# Designing a minibinder for a bacterial MABP domain-containing protein

A proline stands at the centre of the site, in a loop of the target, a bacterial MABP domain-containing protein. Its ring offers a small nonpolar surface to the first helix of an 87-residue helical minibinder. The structures and effects on binding described here are plausible estimates from computation, and none has been measured.

Target sequence: MATPIQQLTNQVDDNPGPKYQPPWDFLPVDTNTGVGGKYIYIGYISGDSNPVTSINFVAYSQAQANPPSGWSWTGQDLKQGAGGKFIYMIWKNGEPGKQPISALQLLVTNQPSPPYIAGYEAINQDLNQGAGGPYIWPYYSTTVQMQAKAEAILVKE

Starting binder sequence: NDEALKQLLKNLIVQALWYYLHPGSEQAQSFYNKVMKIPLDEDEDVLIKKIIEEFKKATGKKFSKEEIEQITEAIKEALDVLKELQQ

That proline is Pro28, and the binder's Asn11, Val14 and Gln15 gather around it. Earlier in helix 1, Ala4, Gln7 and Leu8 meet the target's Gln105–Val108 strand and the loop holding Ile117, while helix 4 reaches the target's Gln147. Each step alters the best design so far and is compared with it.

## 1. L8D and V14E

As a variant of the starting design, L8D with V14E is predicted to be a much weaker binder. Originally the binder's Leu8 rests against the target's Gln105, and Val14 against the target's Pro28. The variant cannot be placed reliably, so its contacts are unknown. Burying carboxylates where hydrocarbon sat is probably costly, although either change could be responsible. The starting design stays.

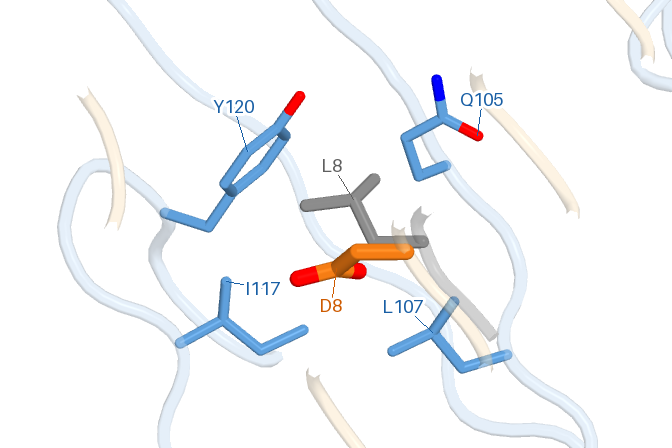
L8D laid onto the earlier pose near the target's Gln105, Leu107, Ile117 and Tyr120, with the old side chain gray, the new one orange and target residues blue. In every panel, a dashed line is a polar contact in that particular model; the text counts only contacts that most of the models share.

## 2. Y19N and S25G

In the computational screen, Y19N with S25G is predicted to strengthen binding. Neither original residue has a steady partner on the target. Asn19, in helix 1, now lies against the target's Asp25 and hydrogen-bonds to the backbone of its Phe26, while the binder's loop residue Gly25 skims the target's Pro16–Lys19 stretch. A short amide suits an exposed backbone, and glycine may ease the loop's approach. The pose also shifts, bringing the binder's Glu26 and Gln29 onto the target's Pro16, so the benefit may be distributed. Both changes are kept.

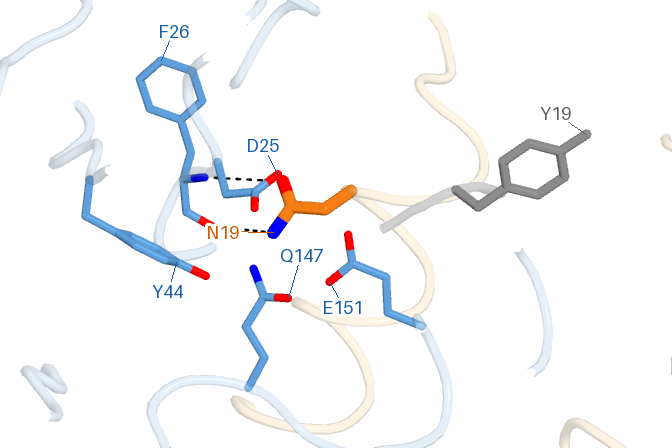
Y19N, with the old binder laid onto the new pose, near the target's Asp25, Phe26, Tyr44, Gln147 and Glu151.

## 3. N19Y and E26T

Combining N19Y with E26T brings a predicted loss of affinity. The restored tyrosine meets the target's Leu154 but gives up the asparagine's contacts with Asp25 and Phe26. In the binder's loop, Thr26 loses Glu26's contact with the target's Pro16. This is consistent with position 19 preferring an amide, though the second change prevents a clean test. Neither is retained.

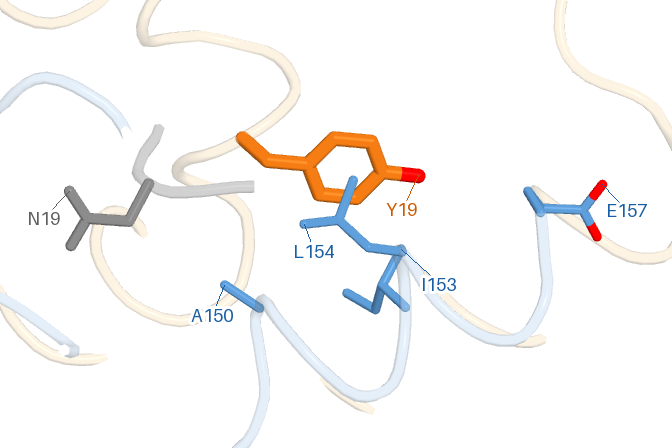
N19Y, with the old binder laid onto the new pose, near the target's Ala150, Ile153, Leu154 and Glu157.

## 4. A28Q and E77Q

Relative to the best design so far, A28Q with E77Q is expected to be a weaker binder. In helix 2, Ala28 only grazes the target's Gly17 and Pro18, whereas Gln28 settles against Pro18. In helix 4, Glu77 has no steady partner, and Gln77 merely brushes the target's Lys149 and Ala152. These contacts do not explain the decline, and the pair is dropped.

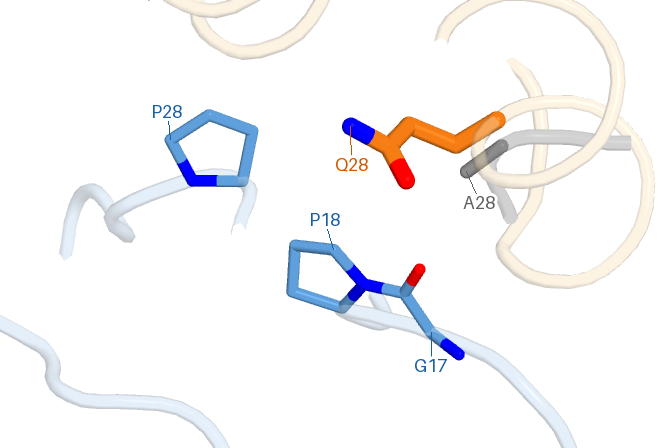
A28Q beside the target's Gly17, Pro18 and Pro28.

## 5. Y32R and Q86R

The screen predicts that Y32R with Q86R weakens binding. Tyr32, in helix 2, covers the target's Pro28 and Val29, but arginine keeps only Pro28. Near the end of helix 4, Arg86 loses Gln86's hydrogen bond to the backbone of the target's Ala118. The pose shifts, and the binder's Val14 and Gln15 leave the target's Pro28. A flexible, charged side chain may cover this nonpolar patch less well than a ring. Both changes are discarded.

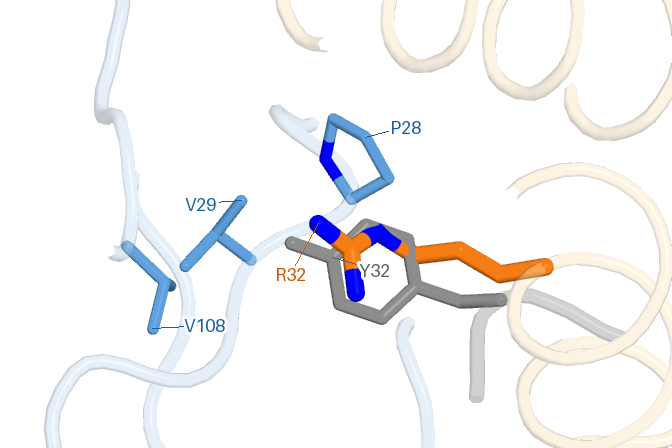
Y32R beside the target's Pro28, Val29 and Val108.

## 6. A28Q and Y32A

For A28Q with Y32A, the prediction is a large loss of affinity. The binder's Gln28 again reaches the target's Pro18, but Ala32 loses the tyrosine's contacts with the target's Pro28 and Val29. The binder's Gln86 also loses its hydrogen bond. Since A28Q appears in the milder decline of step 4, removing the ring plausibly adds to the damage. The pair is set aside.

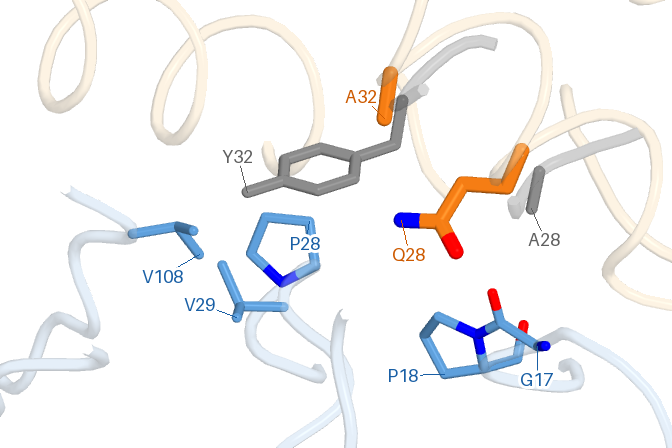
A28Q and Y32A near the target's Gly17, Pro18, Pro28, Val29 and Val108.

## 7. E67K and L85Y

With E67K and L85Y, both in helix 4, the design is predicted to bind about as well as the best so far. Lys67 just reaches the target's Glu157, where Glu67 had no steady contact. Tyr85 keeps the leucine's contact with the target's Val144 and adds Thr143. Elsewhere, the binder's Gln15 loses its hydrogen bond to the target's Gln105, while Ala4 gains the target's Leu107. Such exchanges may cancel out, and neither change is adopted.

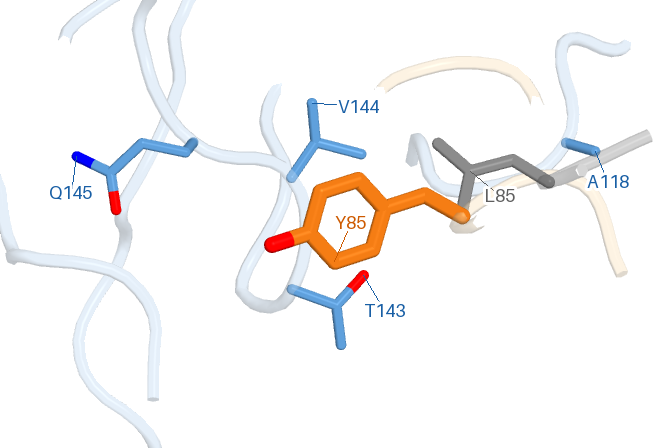
L85Y near the target's Ala118, Thr143, Val144 and Gln145.

## 8. A16K and A28F

Computationally, A16K with A28F strengthens binding. Both alanines make only glancing contact. Lys16 extends from helix 1 along the target's Gln147 and forms a salt bridge with its Glu151. The binder's Phe28 lies against the target's Gly17, Pro18 and Pro28. Complementary charge and the stacking of an aromatic ring on prolines are both plausible contributors, and the ring may suit this patch better than the glutamine tried earlier. The pose shifts as well, bringing the binder's Leu5 onto the target's Ile117. Both changes are carried forward.

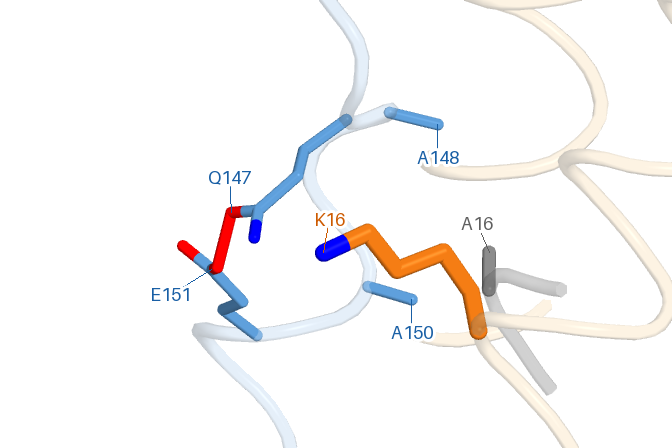
A16K near the target's Gln147, Ala148, Ala150 and Glu151.

## 9. V14Y and L21I

The variant with V14Y and L21I shows a steep fall in predicted affinity. Beforehand, the binder's Val14 lightly touches the target's Pro28, and Leu21 has no steady partner. No dependable pose emerges afterwards. Tyrosine may be too bulky beside the proline, or the β-branched isoleucine may disturb helix 1, but the contacts cannot settle this. Neither change stays.

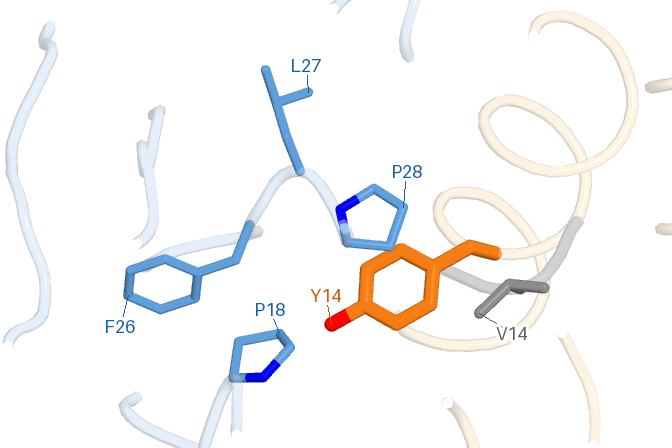
V14Y near the target's Pro18, Phe26, Leu27 and Pro28.

## 10. E77F

E77F makes the best design so far a stronger predicted binder. Glu77 lies against the target's Lys149, whereas phenylalanine spreads along the target's loop from Gln145 to Ala148. Elsewhere, the binder's Val14 regains the target's Pro28, and Phe28 reaches the target's Pro16. Because this change is made alone, the gain can be assigned to it. The broad ring probably buries more of the loop than glutamate or glutamine can. Phe77 is kept.

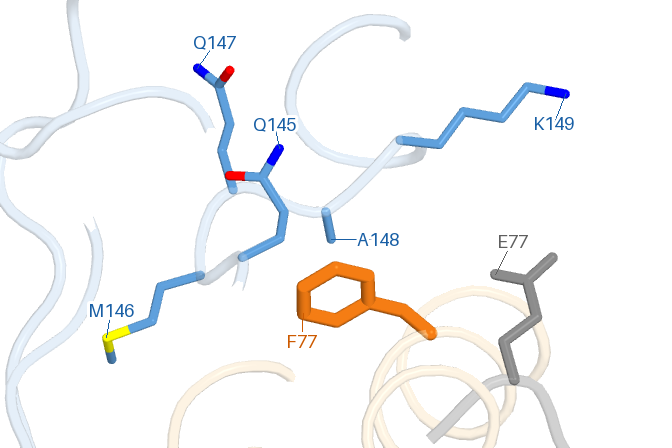
E77F along the target's Gln145, Met146, Gln147, Ala148 and Lys149.

## 11. Y32Q and F77Q

In the screen, Y32Q with F77Q is predicted to weaken binding. The binder's Gln32 exchanges the tyrosine's packing against the target's Pro28 for a hydrogen bond to its backbone. Gln77 leaves the target's Gln145–Ala148 stretch to touch Lys149 and bond to the backbone of Ala150. The new hydrogen bonds apparently do not repay the lost aromatic surface, and both rings remain.

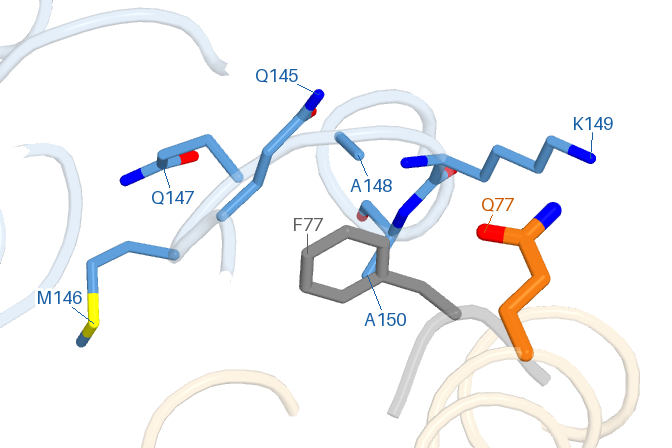
F77Q beside the target's loop from Gln145 to Ala150.

## 12. N11Q and K16A

N11Q together with K16A lowers the predicted affinity. The binder's Gln11 preserves the asparagine's contact with the target's Pro28 and its bond to the Leu106 backbone, and adds Val29. Lys16 by now forms salt bridges with the target's Asp25 and Glu151 and hydrogen bonds with Tyr44 and the Met146 backbone, all of which alanine forfeits. Losing this network is the likelier cause. The pair is not taken up.

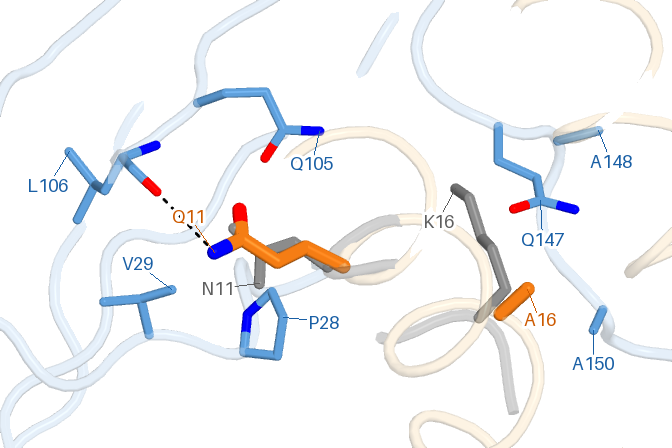
N11Q and K16A near the target's Pro28, Val29, Gln105, Leu106, Gln147, Ala148 and Ala150.

## 13. N11S and L12V

Against the best design so far, N11S with L12V is modelled as a far weaker binder. The binder's Ser11 loses the bond to the target's Leu106 backbone and only grazes Pro28. Leu12 lightly touches the target's Gln105, Gln145 and Met146, but valine reaches just Gln105. The binder's Gln7 also loses its bond to the target's Val108 backbone. Serine seems too short for a gap that both amides span, and valine may also destabilise the helix. Both changes are dropped.

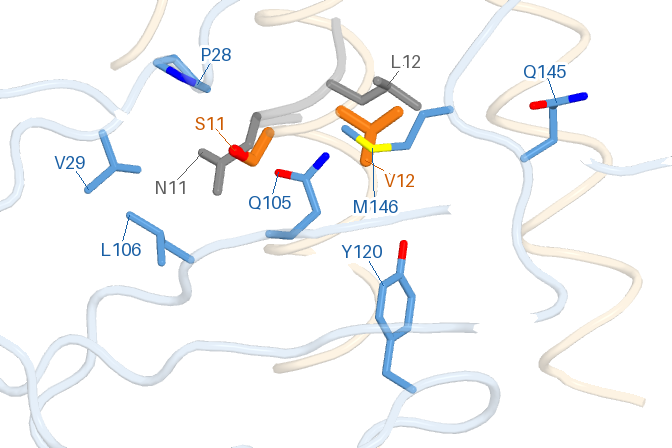
N11S and L12V near the target's Pro28, Val29, Gln105, Leu106, Tyr120, Gln145 and Met146.

## 14. L8Q and L12E

The screen predicts that L8Q with L12E greatly weakens binding. The binder's Leu8 now nestles among the target's Gln105, Leu107, Ile117 and Tyr120, with Leu12 nearby at the edge of that patch. The variant has no trustworthy pose. As in step 1, a polar residue at position 8 may fit this largely hydrophobic surface poorly, though neither step isolates it. The leucines stay.

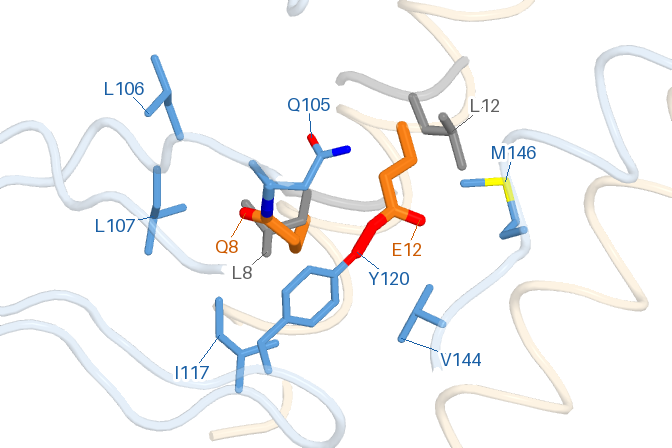
L8Q and L12E near the target's Gln105, Leu106, Leu107, Ile117, Tyr120, Val144 and Met146.

## 15. Q15W

Q15W gives a predicted loss of affinity. The binder's Gln15 hydrogen-bonds to the target's Asp25 and Tyr44 and lies along its Phe26–Pro28 segment. Tryptophan keeps Asp25 and Phe26 and reaches Pro18, but loses Tyr44, Leu27 and Pro28. The binder's Lys16 also loses its salt bridge to Asp25. The bulky indole probably disrupts a polar network that the slender amide fits, so Gln15 is retained.

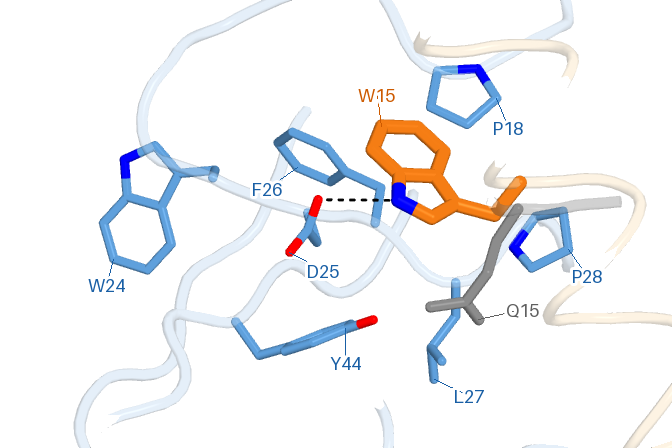
Q15W near the target's Pro18, Tyr44 and the loop from Trp24 to Pro28.

## 16. L9H and V81I

The design carrying L9H and V81I is predicted to be a stronger binder than the best so far. In helix 1, Leu9 has no steady partner, whereas histidine rests against the target's Tyr120. In helix 4, Ile81 brushes the target's Val144 and Gln145 just as valine does. The binder's Leu5 also gains Tyr120, and Gln70 gains the target's Ile153. Ring-to-ring contact is the more visible explanation, but isoleucine may help the helices pack. Both changes are kept.

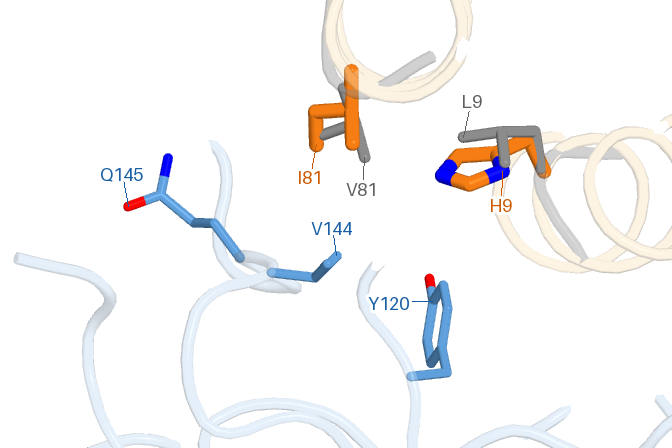
V81I and L9H near the target's Tyr120, Val144 and Gln145.

## What the target asks of a binder

The best design overall comes from step 16 and carries L9H, A16K, Y19N, S25G, A28F, E77F and V81I. It is predicted to bind far better than the start, with a confidently modelled interface.

Final binder sequence: NDEALKQLHKNLIVQKLWNYLHPGGEQFQSFYNKVMKIPLDEDEDVLIKKIIEEFKKATGKKFSKEEIEQITEAIKFALDILKELQQ

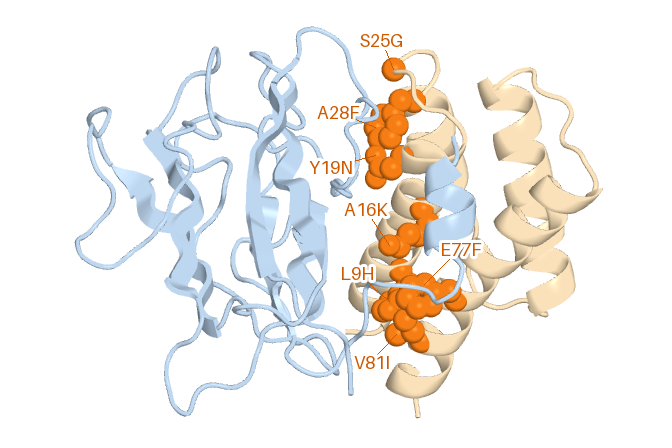
The whole final complex, with the target pale blue, the binder pale orange and side chains that differ from the start as orange spheres.

The predictions favor an interface carried by helix 1. Its early turns need nonpolar side chains, notably Leu5 and Leu8, against the target's Leu107, Ile117 and Tyr120, with His9 alongside. Further on, they favor amides at binder positions 11, 15 and 19 for hydrogen bonding, a compact Val14 beside the target's Pro28, and Lys16 between the target's Asp25 and Glu151.

On the flanks they favor aromatic rings: the binder's Phe28 and Tyr32 over the target's prolines, and Phe77 along its Gln145–Ala148 loop. They disfavor polar residues at binder position 8, shortened side chains at 11 and 16, bulk at 14 and 15, and removal of the flanking rings. Only E77F and Q15W are tested alone, so the other preferences are inferred from paired changes and modelled contacts.